# Reading an interface: worked problems on a minibinder for an SCP2 domain-containing protein

The target is an SCP2 domain-containing protein from Alphaproteobacteria, possibly one domain of a longer chain. The binder is a 63-residue minibinder.

Target sequence: MRHHLDSAEENLLIWDIRRNLRIENFPMNEAVLQIHITDAPKKTSNWWFVFNGKERPDVGYLDPSLDVDLYIETNLSSLTKVWLGEGSHTSEAEANSFQLEGSQKLIETFESWFGSSKFASIPKLAIAS

Starting binder sequence: MSRLARYQIYNYGQDPKYIVTKLSEDEYLIEHKEEDFSIYIDNKNRKVIQRDGDDVLIVILPR

Modelled complex:
């Protein structure tokens, strides 16, 4: 994987996503997810997740030259909020900061597979919802 | 401490597969009980080291 000394906070977030996606709820056996983080440095602004089974996807910042099934355009703050369950992708989309393009199957099931699935409770601000 | 680091400490601390140890006022260690996986967080120096098997990620968090 990467030995990368970098001030880019998005590296930590991307790897948390890779480890903790609710893969049991992912609706396809194979897919490519691209996340574009518009306010990240160029080197770490695009990430590809390659799903090729029900295990954790491969992730990297080098374009794998595969067709992308779901493209997410977002910024670091909004990606963090959506991942941590502190906001929904639809509420962040209202602020024009979280856009999904591609497979309707992946979009319709997004909240079931994309979010930290730390069990008894995801620390969401229940009061805010 | 960054919002993600705070979240990781809380979430992994709720998961029985992991152990979270507070090493000092500003340092935490998250370890999986069975897998070769750990996250070391040094909030004072804004440093996070994540190890997942042979893969090591070192991040210096912005101020």
């Amino acid at each position: 994987m990467r030995h990368h000394l970098d001030s880019a906070e998005e590296n930590l977030l991307i790897w948390d996503i890779r480890r903790n996606l609710r893969i049991e709820n992912f609706p396809m056996n194979e897919a490519v997810l691209q996340i574009h983080i518009t306010d990240a440095p160029k080197k770490t602004s695009n990430w590809w997740f390659v799903f090729n089974g029900k295990e954790r996807p491969d992730v990297g910042y080098l374009d794998p030259s595969l067709d992308v099934d779901l493209y997410i355009e977002t910024n670091l703050s909004s990606l963090t909020k959506v991942w941590l369950g502190e906001g929904s992708h639809t509420s962040e989309a209202e602020a024009n900061s979280f856009q999904l393009e591609g497979s309707q199957k992946l979009i319709e099931t997004f909240e079931s597979w994309f979010g930290s699935s730390k069990f008894a409770s995801i620390p969401k601000l229940a009061i805010a919802s | 401490m960054s919002r993600l680091a705070r979240y990781q400490i809380y979430n992994y601390g709720q998961d029985p597969k992991y152990i979270v140890t507070k090493l000092s006022e500003d340092e935490y260690l998250i370890e999986h009980k069975e897998e070769d996986f750990s996250i070391y967080i040094d909030n004072k120096n804004r440093k996070v080291i994540q190890r997942d098997g042979d893969d090591v990620l070192i991040v210096i968090l912005p101020r």

Every structure and every outcome below is a computed estimate, and only experiments could confirm it.

The site centers on a target helix that offers greasy L12, L13 and W15 beside charged E9, D16, R18 and R19. Around it lie the loop from H3 to A8, then R56, L84, E86 and S116. The binder meets this surface with its one helix and its strands. In the starting model, binder L4 and V48 pack on target L12, Y12 hydrogen-bonds to D16 and N20, and E35 and D52 form salt bridges with R19 and R56.

Each step changes the current lead, the best design so far. Try to guess each outcome before reading the solution.

## N to L at position 11, F to L at position 37, V to N at position 48

Problem. In the starting design, N11 on the helix packs on target K118, F37 on a strand packs on R19, and V48 on another strand packs on L12. What happens when all three change together?

Solution. The modelled interface deteriorates, and the starting design remains the current lead. The model does not settle on a placement for the new residues, so their contacts cannot be read. One plausible cause is polar N48 facing greasy L12, but the three mutations are not separated.

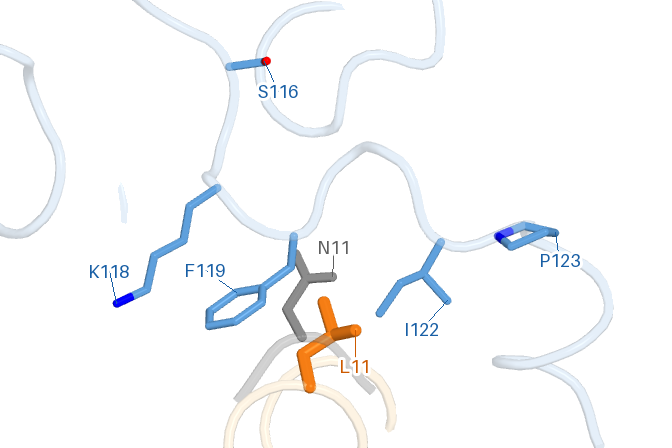
Position 11 of the binder changed from N to L, with the old side chain gray, the new one orange and target residues S116, K118, F119, I122 and P123 blue. Each close-up shows one of several predicted models, with close polar atoms joined by dashes; the discussion ignores those that don't recur across predictions.

## Y to M at position 7

Problem. Helix residue Y7 packs on target L84 and hydrogen-bonds to S116. Can methionine replace it?

Solution. The mutation is predicted to be tolerated, with no real change in rank, and the lead stays as it is. M7 still packs on L84 but gives up the bond to S116. Elsewhere, binder D55 now packs on W15, while I58 loses its backbone bonds to H4 and D6. Methionine is greasy enough to keep the L84 contact, which may be why little is lost.

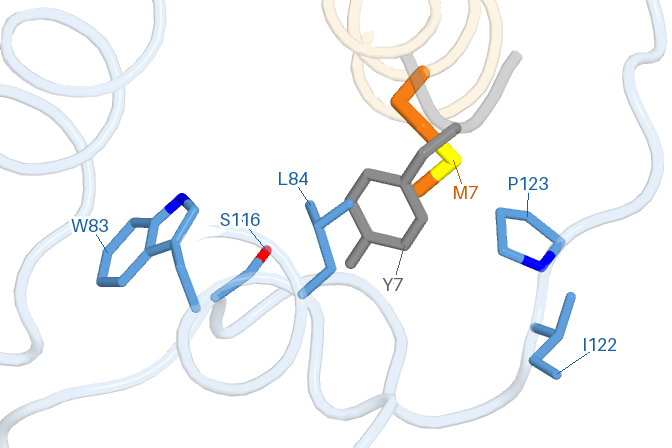
Y to M at position 7, near target residues W83, L84, S116, I122 and P123.

## Y to D at position 7, E to M at position 35

Problem. Position 7 changes again, this time to an acid. Loop residue E35, which forms salt bridges with target R19 and R56, becomes methionine in the same step. What does the pair do?

Solution. This version ranks worse and is set aside. Neither new residue has a dependable modelled position. Charge offers a likely reason: D7 would sit near acidic E86, and M35 cannot pair with the two arginines. The step cannot say which matters more.

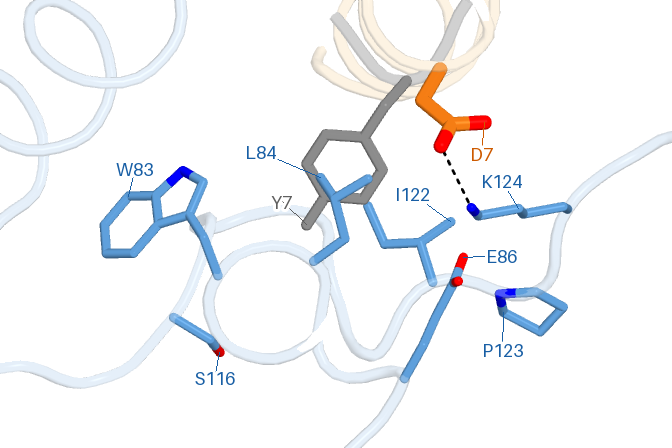
Y to D at position 7, near target residues W83, L84, E86, S116, I122, P123 and K124.

## N to R at position 11, Y to T at position 12, L to F at position 61

Problem. N11 packs on target K118. Its helix neighbor Y12 packs there too and hydrogen-bonds to D16 and N20. L61, in the loop near the binder's end, packs on E9. How does the triple mutant fare?

Solution. It is predicted to weaken binding, so the lead is unchanged. No reliable contacts can be assigned to the new side chains. R11 brings positive charge toward K118, and T12 is much smaller than tyrosine; either could contribute, though the blame cannot be divided.

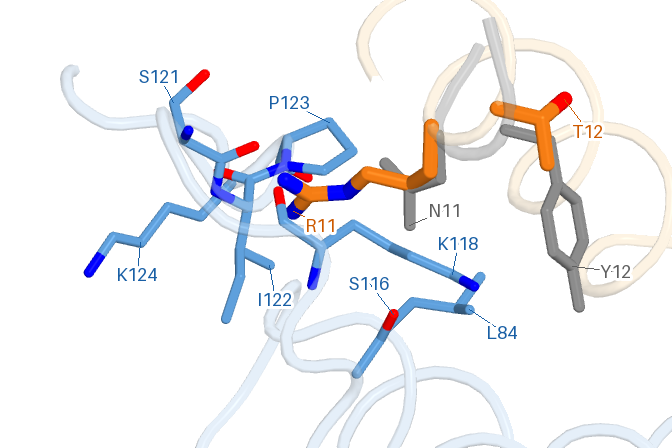
N to R at position 11 and Y to T at position 12, laid onto the earlier design's pose, near target residues L84, S116, K118, S121, I122, P123 and K124.

## Y to V at position 18

Problem. Y18, on the binder's first strand, hydrogen-bonds to target R19. Valine cannot make that bond with its side chain. Is the bond essential?

Solution. Apparently not: the design ranks about level with the lead, which is kept. V18 makes no lasting contact with the target. Y12 also loses its bond to D16, and I60 its backbone bond to D6, while D55 gains packing on W15 and L57 on L12. The new greasy contacts may offset the lost polar ones.

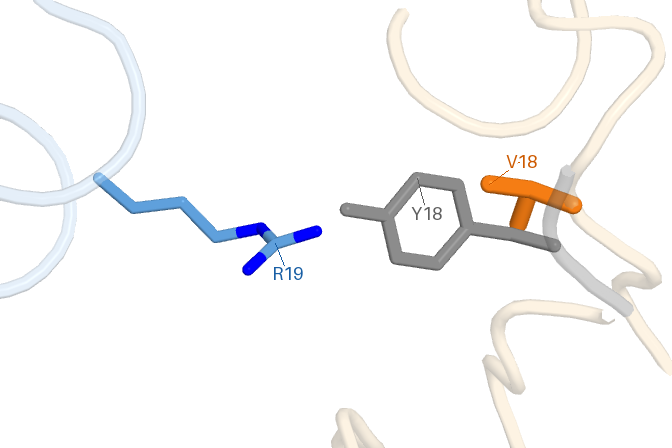
Y to V at position 18, near target residue R19.

## Y to D at position 10, E to K at position 35, F to M at position 37

Problem. Helix residue Y10 packs on target P123, E35 holds R19 and R56, and F37 packs on R19. What follows from changing all three?

Solution. The prediction turns against the design, and the lead stands. The new side chains cannot be placed with confidence. The likeliest difficulty is K35, which puts a positive charge where the target already has two, although D10 and M37 may also contribute.

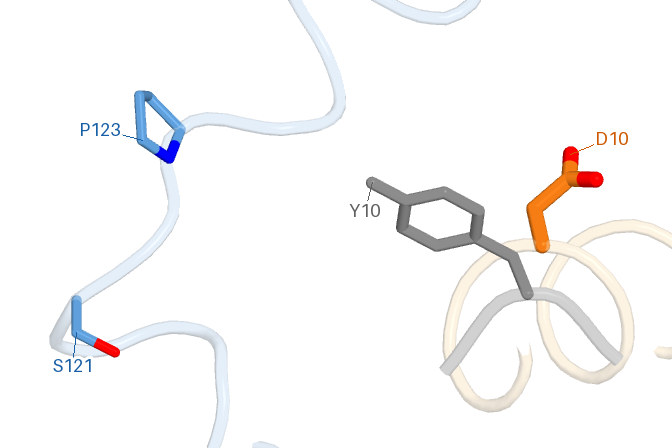
Y to D at position 10, near target residues S121 and P123.

## Y to Q at position 12

Problem. Y12 hydrogen-bonds to target D16 and N20 and packs on K118. Glutamine can also hydrogen-bond. Is that enough?

Solution. No: this single mutation is predicted to be damaging, and the lead is retained. The model gives Q12 no trustworthy placement. Since glutamine is polar but has no aromatic ring, the ring of tyrosine probably matters here as well as its hydrogen bonding.

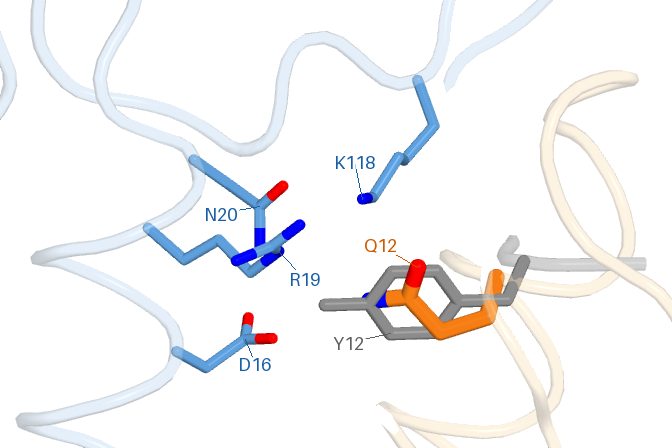
Y to Q at position 12, laid onto the earlier design's pose, near target residues D16, R19, N20 and K118.

## L to M at position 4, Y to R at position 18, E to K at position 35

Problem. Helix residue L4 packs on target L12 and L13, Y18 bonds to R19, and E35 pairs with R19 and R56. Two of the three replacements are positively charged. What is the result?

Solution. The design ranks worse and goes no further. Its new contacts are not reliably modelled. R18 and K35 would both bring positive charge toward R19, so repulsion is a reasonable suspicion, while the milder change at position 4 is not tested alone.

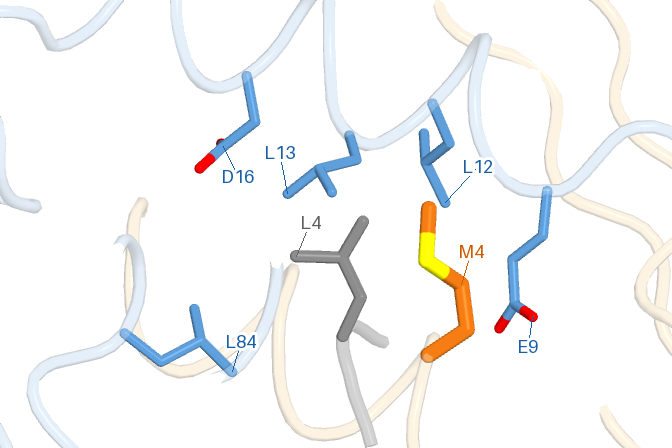
L to M at position 4, laid onto the earlier design's pose, near target residues E9, L12, L13, D16 and L84.

## D to S at position 15, L to F at position 57

Problem. D15, in the loop after the helix, packs on target F119. L57, on the last strand, packs on N11 and W15. What do a smaller polar residue and a larger aromatic one do together?

Solution. The pair is predicted to be tolerated, leaving the rank about even and the lead in place. S15 has no steady contact, while F57 keeps W15 but not N11. V59 gains packing on S7, R3 loses L84, and I60 loses its backbone bond to D6. Phenylalanine is still greasy, which suits W15.

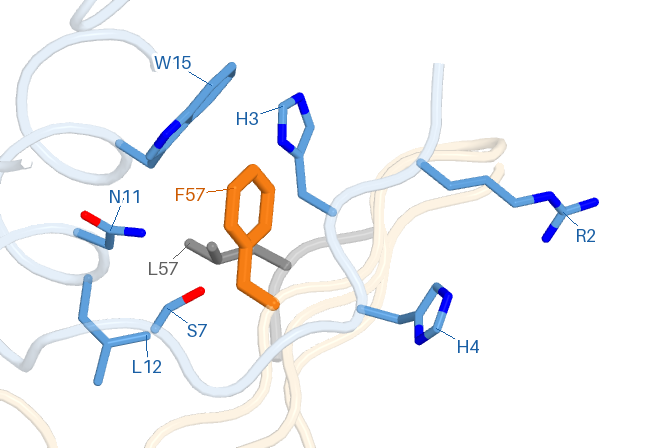
L to F at position 57, near target residues R2, H3, H4, S7, N11, L12 and W15.

## Y to R at position 7, D to S at position 15

Problem. Y7 packs on target L84 and bonds to S116; D15 packs on F119. Arginine at position 7 comes within reach of acidic E86. Does it help?

Solution. Not measurably in this pairing: the rank hardly moves, and the lead is kept. R7 still packs on L84 and adds a salt bridge with E86, but S15 has no steady contact, and I58 and I60 lose backbone bonds to H4 and D6. Those losses may cancel the gain in charge pairing.

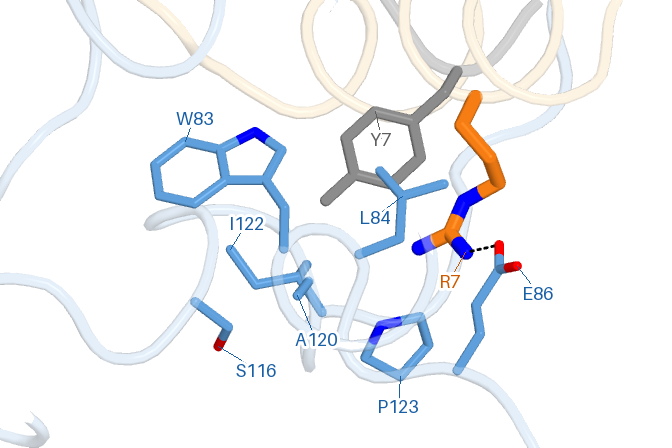
Y to R at position 7, near target residues W83, L84, E86, S116, A120, I122 and P123.

## E to A at position 35, D to N at position 54

Problem. E35 forms salt bridges with target R19 and R56. D54, in a loop between strands, only grazes H3. What happens when both lose their charge?

Solution. The modelled interface deteriorates, so the lead does not change. Neither new residue is placed reliably. The missing salt bridges at position 35 are the natural suspect, since D54 has so little contact to lose, but the two mutations come together.

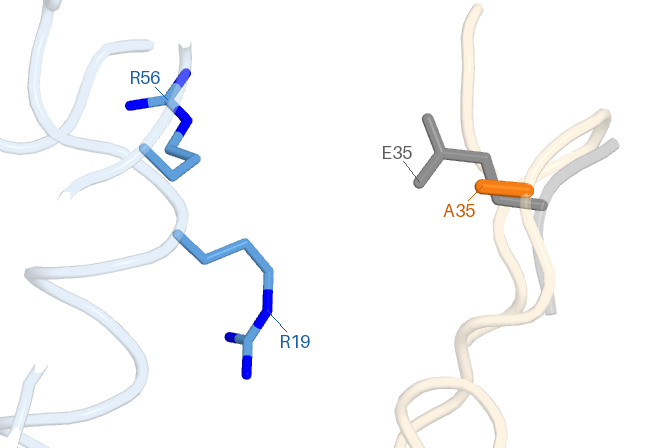
E to A at position 35, near target residues R19 and R56.

## L to M at position 57

Problem. L57 packs on target N11 and W15. Does the longer, more flexible methionine do better?

Solution. It does about as well, and the lead is kept. M57 packs on N11, W15 and also L12. D55 gains W15, and V56 swaps its packing on H3 for a backbone bond, but I58 loses its backbone bond to H4. One greasy side chain seems to serve much like another here.

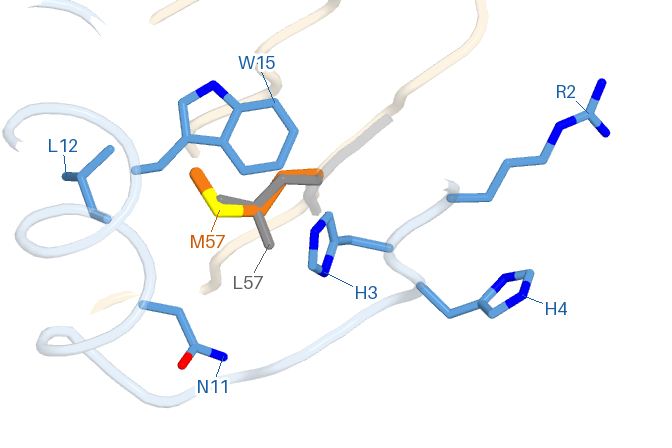
L to M at position 57, near target residues R2, H3, H4, N11, L12 and W15.

## Q to E at position 8, Y to F at position 18, I to L at position 60

Problem. Helix residue Q8 hydrogen-bonds to target D16, Y18 bonds to R19, and I60 on the last strand makes a backbone bond with D6. How does this trio rank?

Solution. It ranks worse, and the lead survives. The new residues have no confident placement. E8 would set a negative charge against acidic D16, a probable source of trouble, though the other two mutations cannot be cleared.

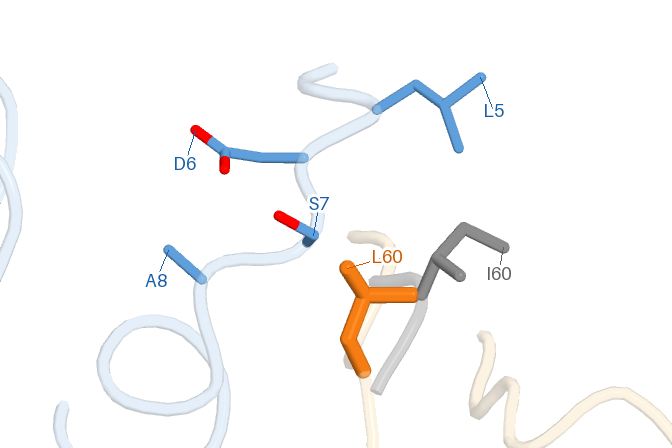
I to L at position 60, laid onto the earlier design's pose, near target residues L5, D6, S7 and A8.

## Q to M at position 8, Q to Y at position 50

Problem. Q8 bonds to target D16, and Q50 on the fourth strand only brushes L12 and W15. What if both glutamines become larger or greasier?

Solution. Binding is predicted to strengthen by a large margin, and this double mutant becomes the current lead. M8 packs on L12 and D16. Y50 packs on L12 and W15, and its side chain hydrogen-bonds to the backbone of W15. R3 also gains packing on E86, and D55 on W15. Greasy and aromatic side chains probably suit L12 and W15 better than glutamine, but credit is shared.

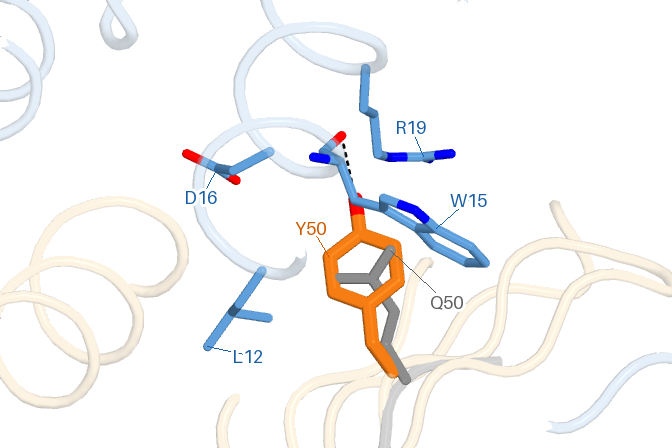
Q to Y at position 50, near target residues L12, W15, D16 and R19.

## Y to L at position 12, D to E at position 15

Problem. In the new lead, Y12 still bonds to target D16 and N20, while D15 has no steady contact. What do leucine and a longer acid do?

Solution. The design ranks far worse, and the lead holds. L12 of the binder packs on F119 but loses both hydrogen bonds, and E15 only skims K118 and I122. Bonds from Y7 to S116, Y18 to R19 and Y50 to W15 vanish too. Leucine cannot hydrogen-bond through its side chain, a likely part of the damage.

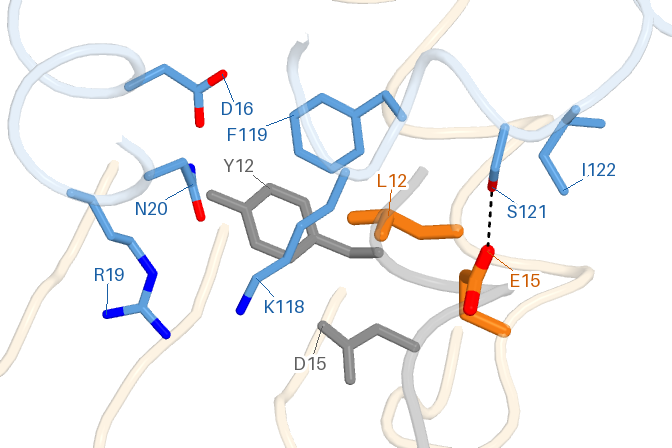
Y to L at position 12 and D to E at position 15, near target residues D16, R19, N20, K118, F119, S121 and I122.

## M to R at position 8, V to I at position 48, V to A at position 59

Problem. M8 packs on target L12 and D16, and V48 packs on L12. V59, on the last strand, makes only light contacts. Arginine at position 8 could pair with D16. Is that a good trade?

Solution. The combination is predicted to be severely damaging, and the lead is kept. R8 does form a salt bridge with D16 but no longer packs on L12. I48 and A59 both pack on L12, yet L4 lets go of it and R3 loses L84 and E86. The loss of greasy contact may outweigh the new charge pair, though the contacts do not fully explain so large a drop.

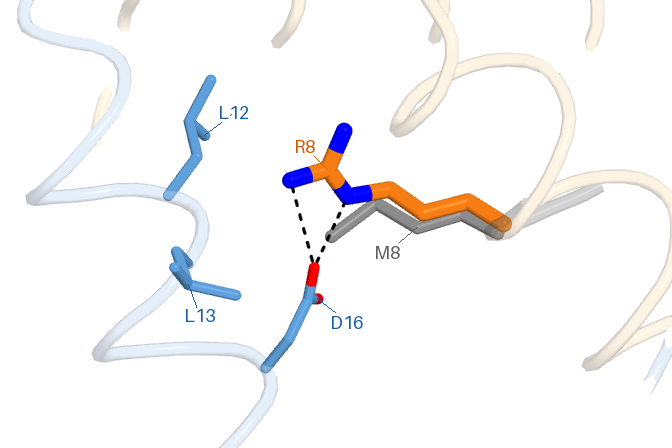
M to R at position 8, near target residues L12, L13 and D16.

## Y to R at position 7

Problem. Y7 now packs on target L84 and S116 and hydrogen-bonds to S116. Arginine was level with tyrosine earlier, when paired with serine at position 15. How does it do alone in the current lead?

Solution. It is predicted to be advantageous, and the mutation is carried forward. R7 packs on L84, and its side chain hydrogen-bonds to the backbone of L84. D52 loses its salt bridge with R56. The gain may come from arginine's ability to combine greasy packing with polar bonding, in a region that also holds acidic E86.

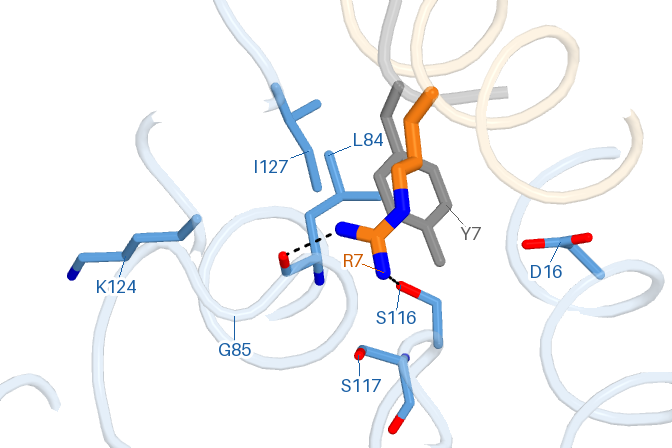
Y to R at position 7, near target residues D16, L84, G85, S116, S117, K124 and I127.

## A to V at position 5, R to K at position 51, D to I at position 55

Problem. A5 on the helix and R51 on the fourth strand have no steady target contact. D55, on the last strand, packs on target W15. What do these three mutations do together?

Solution. The design ranks better and becomes the current lead. V5 lightly touches L12, K51 still has no steady contact, and I55 keeps its packing on W15. Binder E35 now lies near target E55, a mild warning of like charges. Isoleucine is a more natural partner for W15 than a charged acid, though its share of the gain is not isolated.

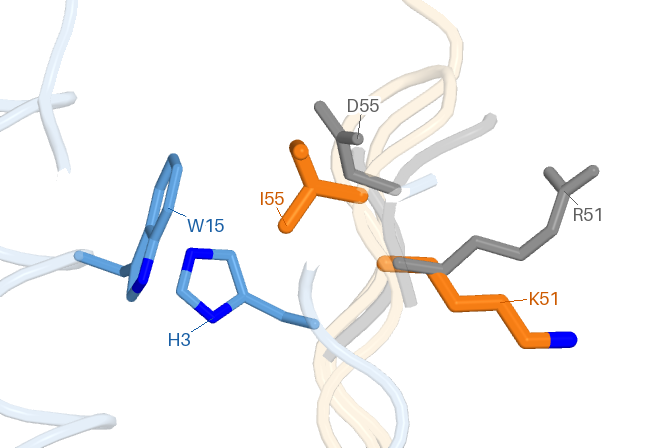
D to I at position 55 and R to K at position 51, near target residues H3 and W15.

## E to Q at position 35

Problem. E35 forms salt bridges with target R19 and R56 but sits close to acidic E55. Glutamine removes the charge. Does the rank change?

Solution. Hardly at all, so the current lead keeps its glutamate. Q35 hydrogen-bonds to both R19 and R56. Losing the attraction to the arginines and the repulsion from E55 may roughly balance.

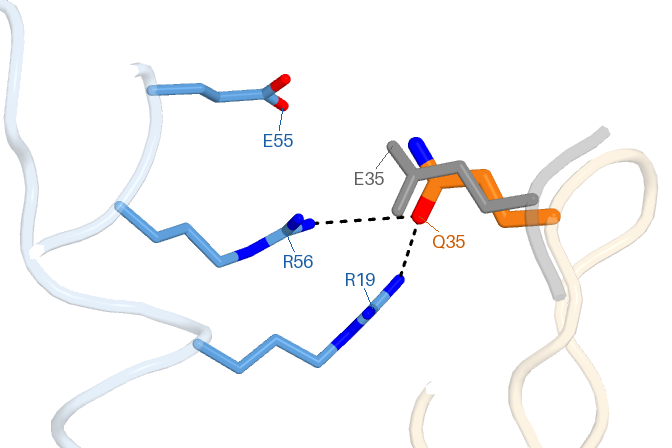
E to Q at position 35, near target residues R19, E55 and R56.

## The overall best design

The best design carries M8, Y50, R7, V5, K51 and I55, and is predicted to bind far better than the starting one.

Final binder sequence: MSRLVRRMIYNYGQDPKYIVTKLSEDEYLIEHKEEDFSIYIDNKNRKVIYKDGDIVLIVILPR

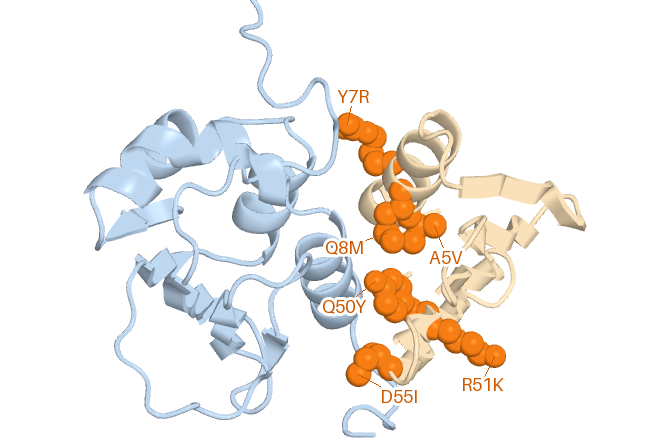
The whole final complex, with the target pale blue, the binder pale orange and the side chains that differ from the start shown as orange spheres.

## What this target wants from a binder

The core of the interface is the greasy patch around target L12 and W15. The predictions favor methionine at position 8 and tyrosine at position 50, tested as a pair, with L4, V48, I55 and L57 adding greasy contact. Position 57 accepts leucine or methionine, and phenylalanine in a pair. Charge at position 8 appears only in losing combinations, even when it gains a salt bridge.

Around that patch, polar partners matter. Position 12 wants tyrosine: glutamine alone is predicted to do harm, and threonine and leucine appear only in designs that rank worse. Position 7 favors arginine, which packs on L84 and, in the final model, also pairs with E86. Methionine there is merely tolerated.

Facing R19 and R56, position 35 does well with glutamate or glutamine. Lysine, alanine and methionine all occur in designs that rank worse, always with other mutations, so the caution is reasonable but unproven. D52 also pairs with arginines, R18 and R19 in the final model, but is never varied. Position 18 is more forgiving, since valine holds level.

The predictions therefore favor filling the L12 and W15 patch with greasy or aromatic side chains, placing acids or hydrogen-bonding groups by the arginines, and keeping positive charge for the neighborhood of E86. They give reason to avoid placing like charges together, or trading away greasy contact for a single new salt bridge.